# Fitting a helical minibinder to a Uma2 family endonuclease

This site on a Uma2 family endonuclease from Pseudomonadota mixes nonpolar helix side chains, charged groups and strand backbone. Covering such a surface displaces water, which is costly for any polar group left without a partner.

Target: MSEAGQLPKRAVLLDGEIYDMPEDGERHINHAMRIAANIIRAIDAEKYFVGVQTTLRLSKHNAPSPDIYVLADGPPQGIVPAERILLVVEVADTSLNDDLTDSASRYARHAVRDYWVVDVNARAIVIHRTPHDGAYQSIARVEASQIAQALLIPDLAIALDHVVPEA

Starting binder, 81 residues: DEDFEELYEEFSDDPQLKQFFRFIIRIMKKFVKKFGDDDDDEDYEDFWDNIEEVVREFLGDNPNAEAMIEFFREEFERLRR

Predicted starting complex, target first:
Amino acid sequence: MSEAGQLPKRAVLLDGEIYDMPEDGERHINHAMRIAANIIRAIDAEKYFVGVQTTLRLSKHNAPSPDIYVLADGPPQGIVPAERILLVVEVADTSLNDDLTDSASRYARHAVRDYWVVDVNARAIVIHRTPHDGAYQSIARVEASQIAQALLIPDLAIALDHVVPEA
Amino acid sequence: DEDFEELYEEFSDDPQLKQFFRFIIRIMKKFVKKFGDDDDDEDYEDFWDNIEEVVREFLGDNPNAEAMIEFFREEFERLRR
Repeated sequence: MSEAGQLPKRAVLLDGEIYDMPEDGERHINHAMRIAANIIRAIDAEKYFVGVQTTLRLSKHNAPSPDIYVLADGPPQGIVPAERILLVVEVADTSLNDDLTDSASRYARHAVRDYWVVDVNARAIVIHRTPHDGAYQSIARVEASQIAQALLIPDLAIALDHVVPEA
Repeated sequence: DEDFEELYEEFSDDPQLKQFFRFIIRIMKKFVKKFGDDDDDEDYEDFWDNIEEVVREFLGDNPNAEAMIEFFREEFERLRR
């Protein structure tokens, strides 16, 4: 339970439970920042809204805070229906197992059609598509030198090597 | 000074720049919150170098790029206080 008198970091609602998320590390912040900037540059800002580490309420009992999400038709208000959710991206430095298991199930249960997990350490994007019965039926790995193409956003394609080059 | 105010008014009506500005400010706030009471100026300058690089890549050939970078630097310093 989050303490009201503490300095809260980031609270999310997952399957009816409130969690305080740990603060992101510098490497995670850098990856998320560069990917988000690339997405914002690539899309038509009159058609799409890009959310960065802010609440995306999927249902009464689920309000995660994805690293990046893209919506049709403006910013989120209340529960966001699945047909408005065009892309969800989680940047996984230390959270990889959860992003590939519990979070993936949660997004699939809410019919999120295009879900990317950016594996910071392995430098790859795990793309989840075709949600069905709380699981993704299509899971593909895109290496950092390859192009990851968004399913629902025709002009959005990134290669991790170009967007977040190695030092 | 008056040129900066006119510049701000222009890009506040550009949906792409508006989303980008909101995003950069949010990232700066998260960094300051995580490292807020740390007096280590080196950490702040390293982070700023990353911010500046991202902003320059986003803006490309935009003729107002330097003014926008200065705006973000001033905001970053304001947030540190």

All structures and binding effects were computed by a predictive model, and none was measured. Each variant was made from the best design so far and compared with it.

## The target helix and the binder's third helix

The K33R, F58V variant was predicted to bind tighter than the start and was carried forward. Binder Phe58 had lain against target Ile40 and Arg41, whereas the smaller valine rested on Ala37. The pose shifted, moving binder Gln16's hydrogen bonding to the target's Val50 backbone. Position 33 only grazed the target, so the smaller residue at 58 may have allowed better seating.

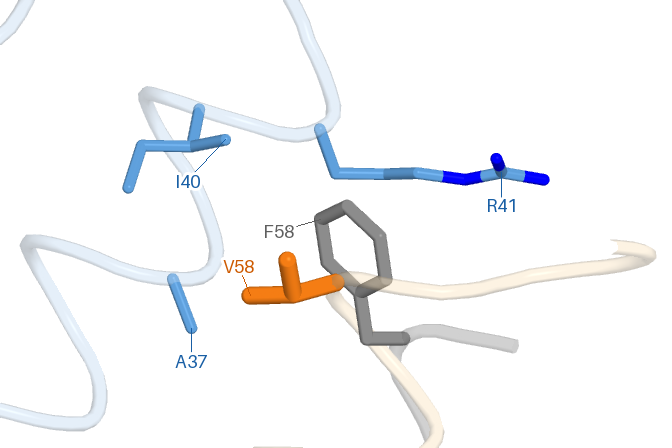
F58V beside target Ala37, Ile40 and Arg41, with the old side chain gray, the new one orange and target residues blue. These views use one predicted model apiece and draw its polar contacts as dashes; the text counts only contacts that most of the models share.

In this model, E53R with L59E appeared to weaken binding. Binder Glu53's salt bridge to target Arg34 became a close approach of two positive charges, a likely penalty. Position 59 made no lasting contact either way.

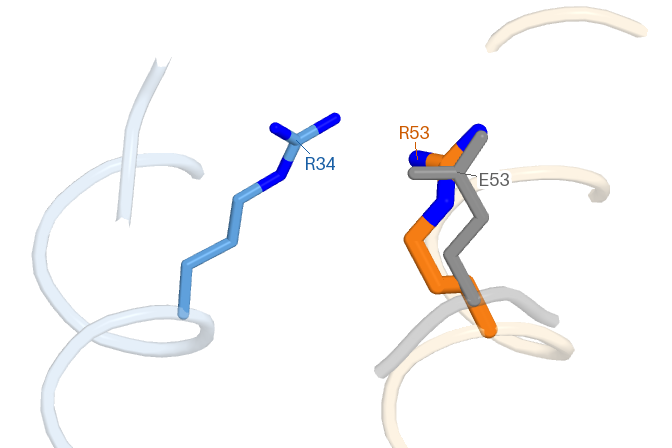
E53R beside target Arg34.

The E53D, V54K variant was predicted to bind far worse and had no reliable pose. It shortened the acid that reached target Arg34 and put a charge where binder Val54 had covered target Met33 and Arg34. Either could have been costly.

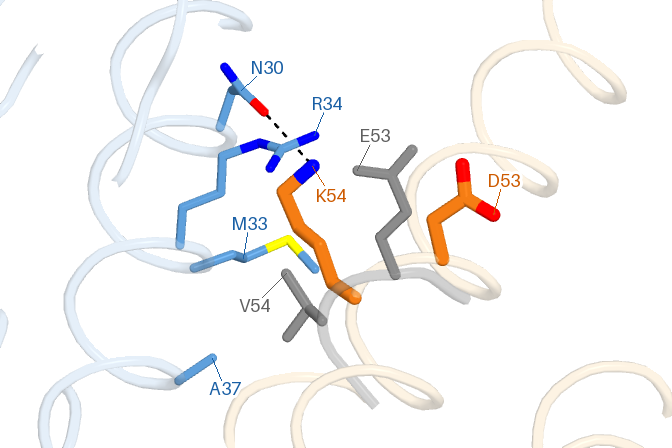
V54K and E53D with target Asn30, Met33, Arg34 and Ala37.

## Around target Met33 and Arg34

R26Y with I51E was expected to lose much affinity, and the model could not place the binder confidently. Binder Arg26 had hydrogen-bonded to the target's Gln53 backbone, while Ile51 had touched target Met33, a nonpolar neighbor probably ill suited to glutamate.

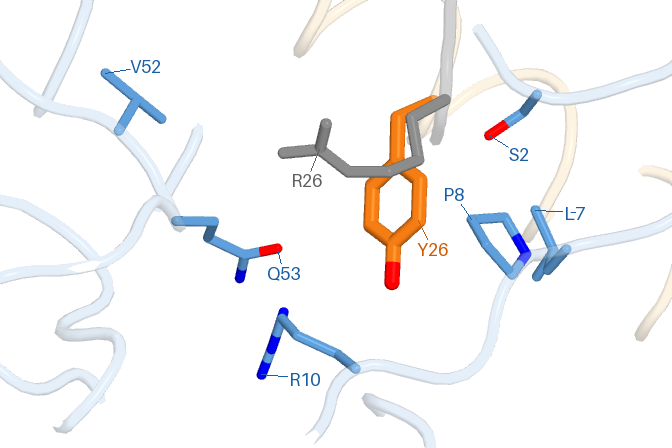
R26Y with target Ser2, Leu7, Pro8, Arg10, Val52 and Gln53.

The F23K, K34R, E53A variant came out far weaker in the prediction. Binder Phe23 had spanned target Met33, Val52 and Gln53, but lysine kept only Met33. Alanine gave up the bridge to target Arg34, and a new one from binder Arg34 to target Glu23 evidently did not compensate.

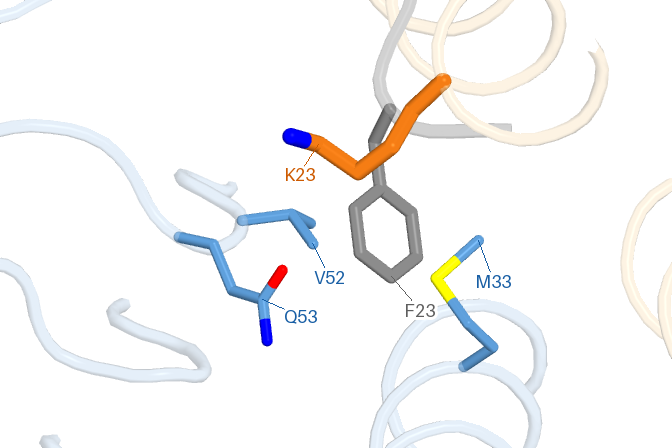
F23K with target Met33, Val52 and Gln53.

E53L with E57D appeared to leave the modelled binder worse at binding. Leucine could not pair with target Arg34. Aspartate at 57 kept a backbone hydrogen bond to target Arg41 but lacked glutamate's packing against Ala37 and Arg41.

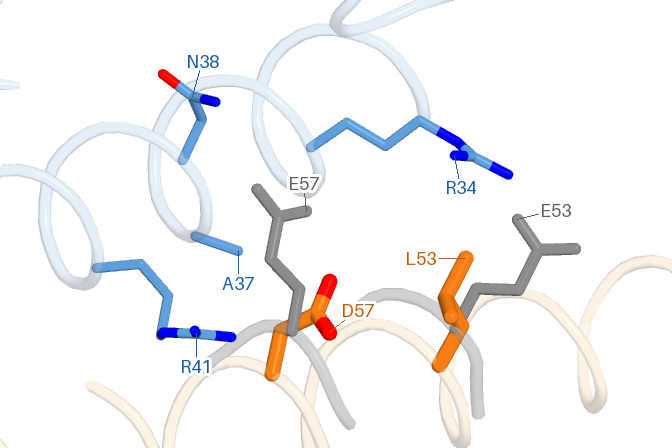
E57D and E53L with target Arg34, Ala37, Asn38 and Arg41.

## The two ends of the target helix

The I27V, D46R variant was predicted to bind better and became the best design so far. Binder Asp46 had made no steady contact, whereas arginine formed a salt bridge with target Glu26, a plausible source of the gain. Valine at 27 kept target Ile29 but let go of Met33.

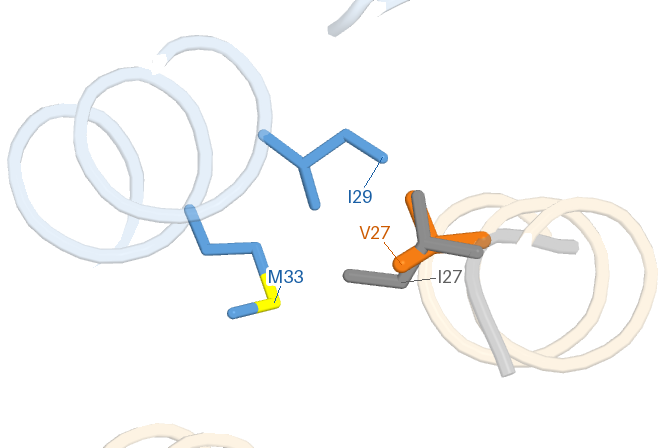
I27V with target Ile29 and Met33.

K34A, F35L and E57F together were expected to gain affinity and were kept. Positions 34 and 35 had little or no target contact. The ring at 57 added target Asn38 to its contacts with Ala37 and Arg41, while binder Phe31 settled onto target Glu26 and Ile29. Broader packing probably helped.

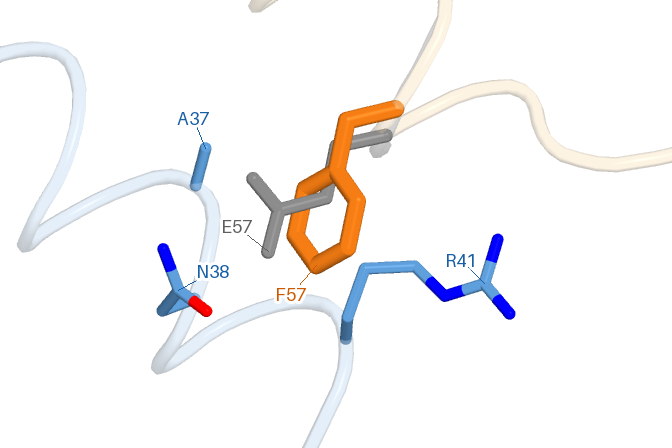
E57F with target Ala37, Asn38 and Arg41.

## The target strand and the binder's second helix

The Q16R, F23A variant was computed to bind far more weakly. Binder Gln16 had lain against target Ile40 and Val50 and hydrogen-bonded to the Val50 backbone, but arginine moved off to Ala45. Alanine at 23 retained only target Val52.

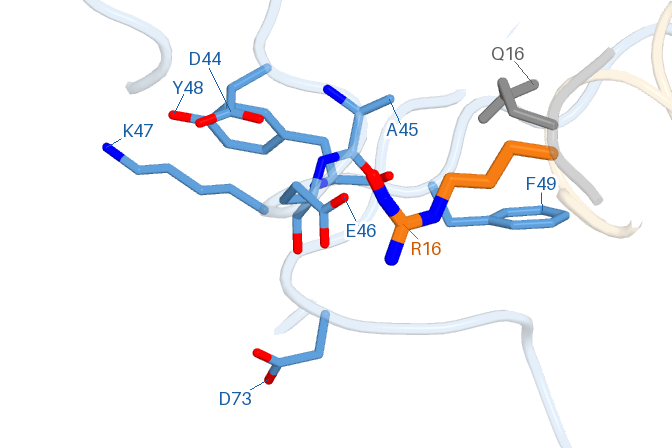
Q16R with target residues Asp44 through Phe49 and Asp73.

In this model, F20W with F57Y reduced binding. Tryptophan lost binder Phe20's contact with target Ala36, and tyrosine lost the backbone hydrogen bond to target Arg41. The larger side chains may have fitted the helix less closely.

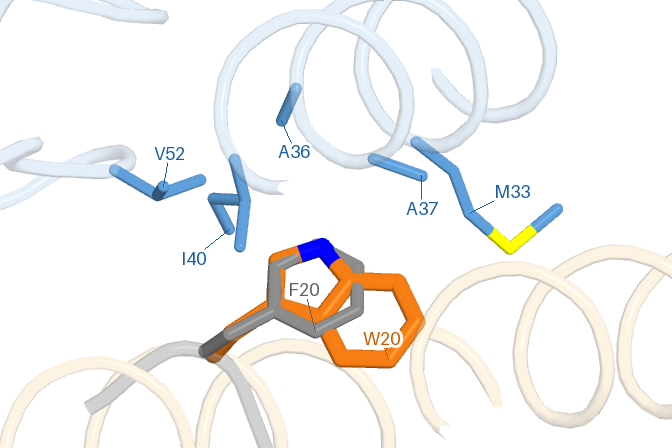
F20W with target Met33, Ala36, Ala37, Ile40 and Val52.

The Q16K, K29I, K30A variant was predicted to bind much worse. Lysine at 16 lost the bond to target Val50, and alanine at 30 gave up a salt bridge to target Asp24 and a hydrogen bond to Gln53. Position 29 still touched target Leu7, so the lost polar pairings were the likelier cause.

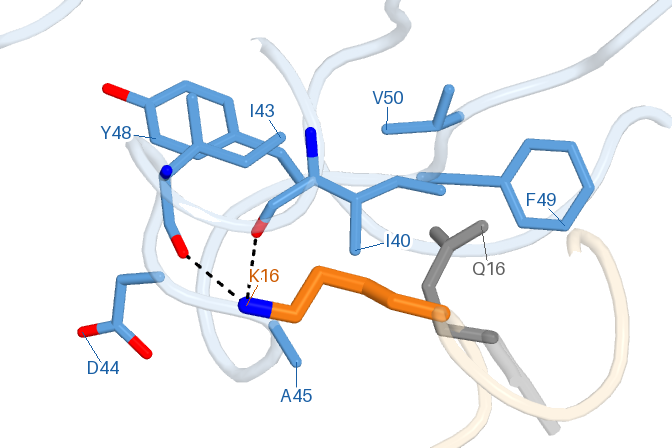
Q16K with target Ile40, Ile43, Asp44, Ala45, Tyr48, Phe49 and Val50.

F23A with V27L was expected to keep about the same affinity and was not adopted. Alanine again lost target Met33 and Gln53, but leucine reached Gln53 and binder Ile51 returned to Met33, perhaps compensating. This pointed to Q16R as the larger liability in the earlier F23A variant, without proving it.

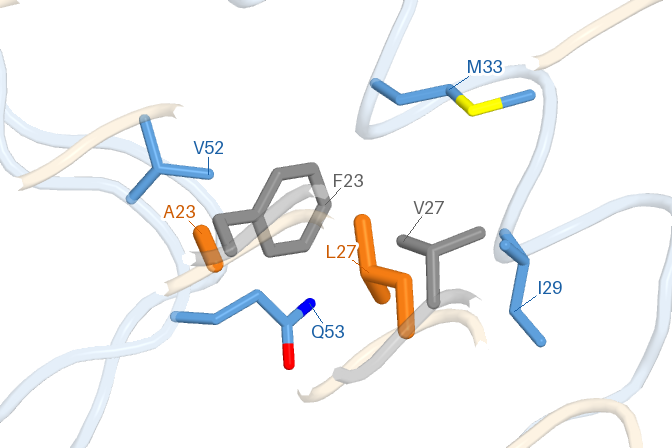
V27L and F23A with target Ile29, Met33, Val52 and Gln53.

The F20S, R26E variant bound more weakly in the prediction. Serine largely abandoned the nonpolar patch of target Ala36, Ala37 and Ile40, and glutamate could not donate binder Arg26's hydrogen bond to the target's Val52 backbone. The pose shifted, and binder Gln16 left target Val50.

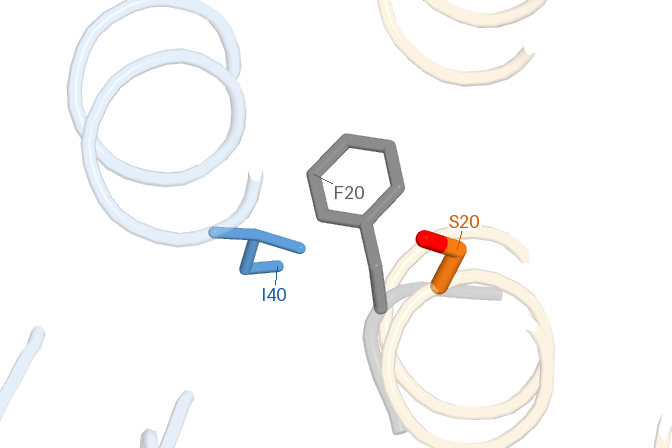
F20S near target Ile40, with the old binder laid onto the new pose.

## Packing along the target helix

I24L with E53I appeared to leave the modelled binder less able to bind. Leucine still touched target Met33, but isoleucine at 53 scarcely met target Arg34. The missing salt bridge was again a likely cause, though binder Lys30 also lost its bond to target Gln53.

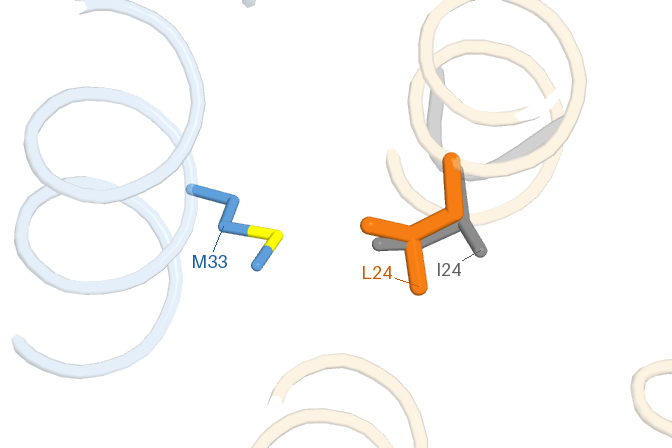
I24L beside target Met33.

The Q16W, V58W variant was predicted to bind far worse. Tryptophan at 58 touched more of the target, adding Ile40 and Arg41, but position 16 lost target Val50, binder Gln19 lost its bond to target Val52, and binder Phe20 left target Ala36 and Ala37. The bulky rings may have displaced better interactions.

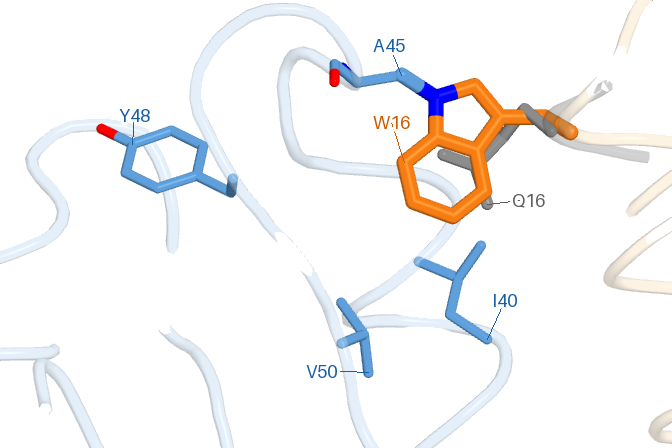
Q16W with target Ile40, Ala45, Tyr48 and Val50, with the old binder laid onto the new pose.

R46K with V58S was expected to lose affinity. Despite its positive charge, lysine did not hold the bridge to target Glu26, perhaps lacking arginine's reach. Serine only brushed target Ala37, where valine had packed.

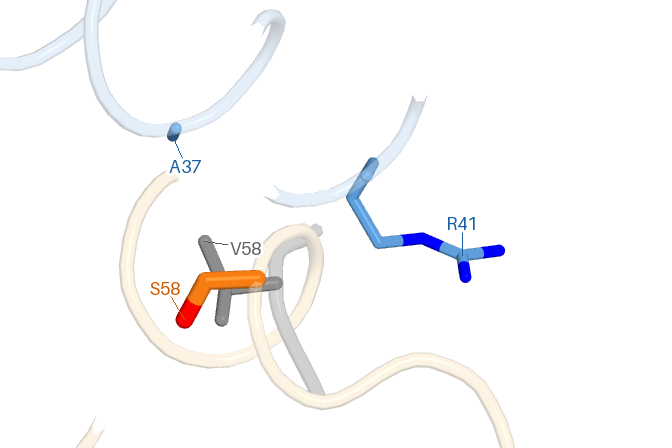
V58S with target Ala37 and Arg41.

The F20I, F31N, V58W variant was computed to be far weaker, with no dependable pose. It removed the binder rings covering the target's Ala36, Ala37 and Ile40 patch and its Glu26 and Ile29, while enlarging position 58. Their separate effects could not be distinguished.

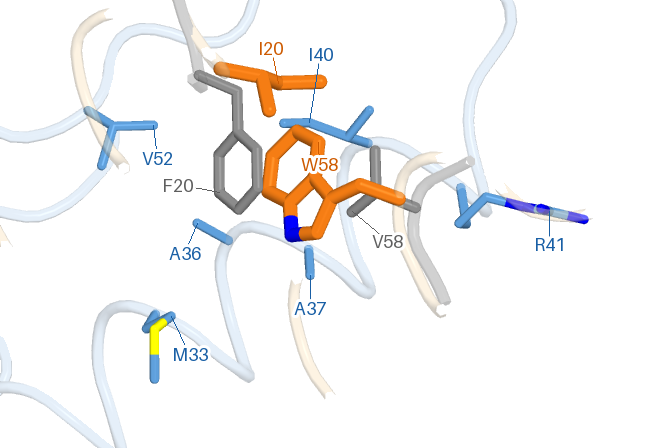
F20I and V58W with target Met33, Ala36, Ala37, Ile40, Arg41 and Val52, with the variant laid onto the earlier design's pose.

## What the site asks of a binder

The best design overall carried I27V, K33R, K34A, F35L, D46R, E57F and F58V. It had a confidently modelled interface and was predicted to bind far better than the start.

Final binder: DEDFEELYEEFSDDPQLKQFFRFIIRVMKKFVRALGDDDDDEDYERFWDNIEEVVRFVLGDNPNAEAMIEFFREEFERLRR

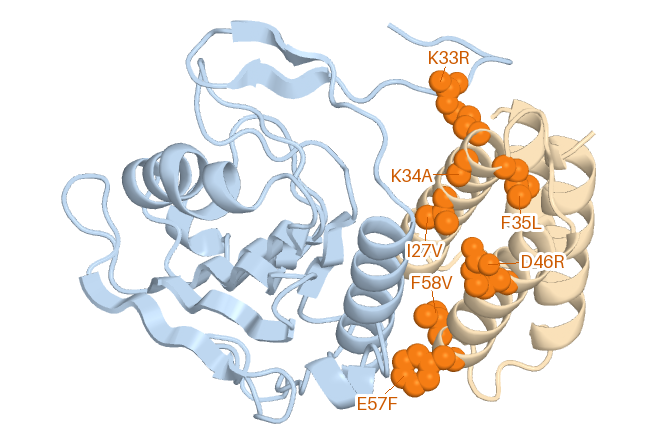
The whole final complex, with the target pale blue, the binder pale orange and side chains that differ from the start as orange spheres.

Because substitutions came in groups, preferences at single positions remained inferences. The predictions favored nonpolar cover along the target helix: binder Phe20 over Ala36, Ala37 and Ile40, Phe31 over Ile29, Ile24 and Val54 over Met33, Phe57 near Asn38 and Arg41, and a compact Val58 on Ala37. Binder Phe23 proved replaceable in the model when Leu27 accompanied the change.

Around that cover, they favored specific polar partners. Binder Gln16, Gln19 and Arg26 hydrogen-bonded to the target backbone at Val50 and Val52, while binder Glu53, Arg46 and Lys30 paired with target Arg34, Glu26 and Asp24, respectively. Every variant that replaced Gln16 or Glu53 was predicted to bind worse. The predictions also argued against charges facing target Met33, a positive residue opposite target Arg34, and tryptophan at binder positions 16, 20 or 58.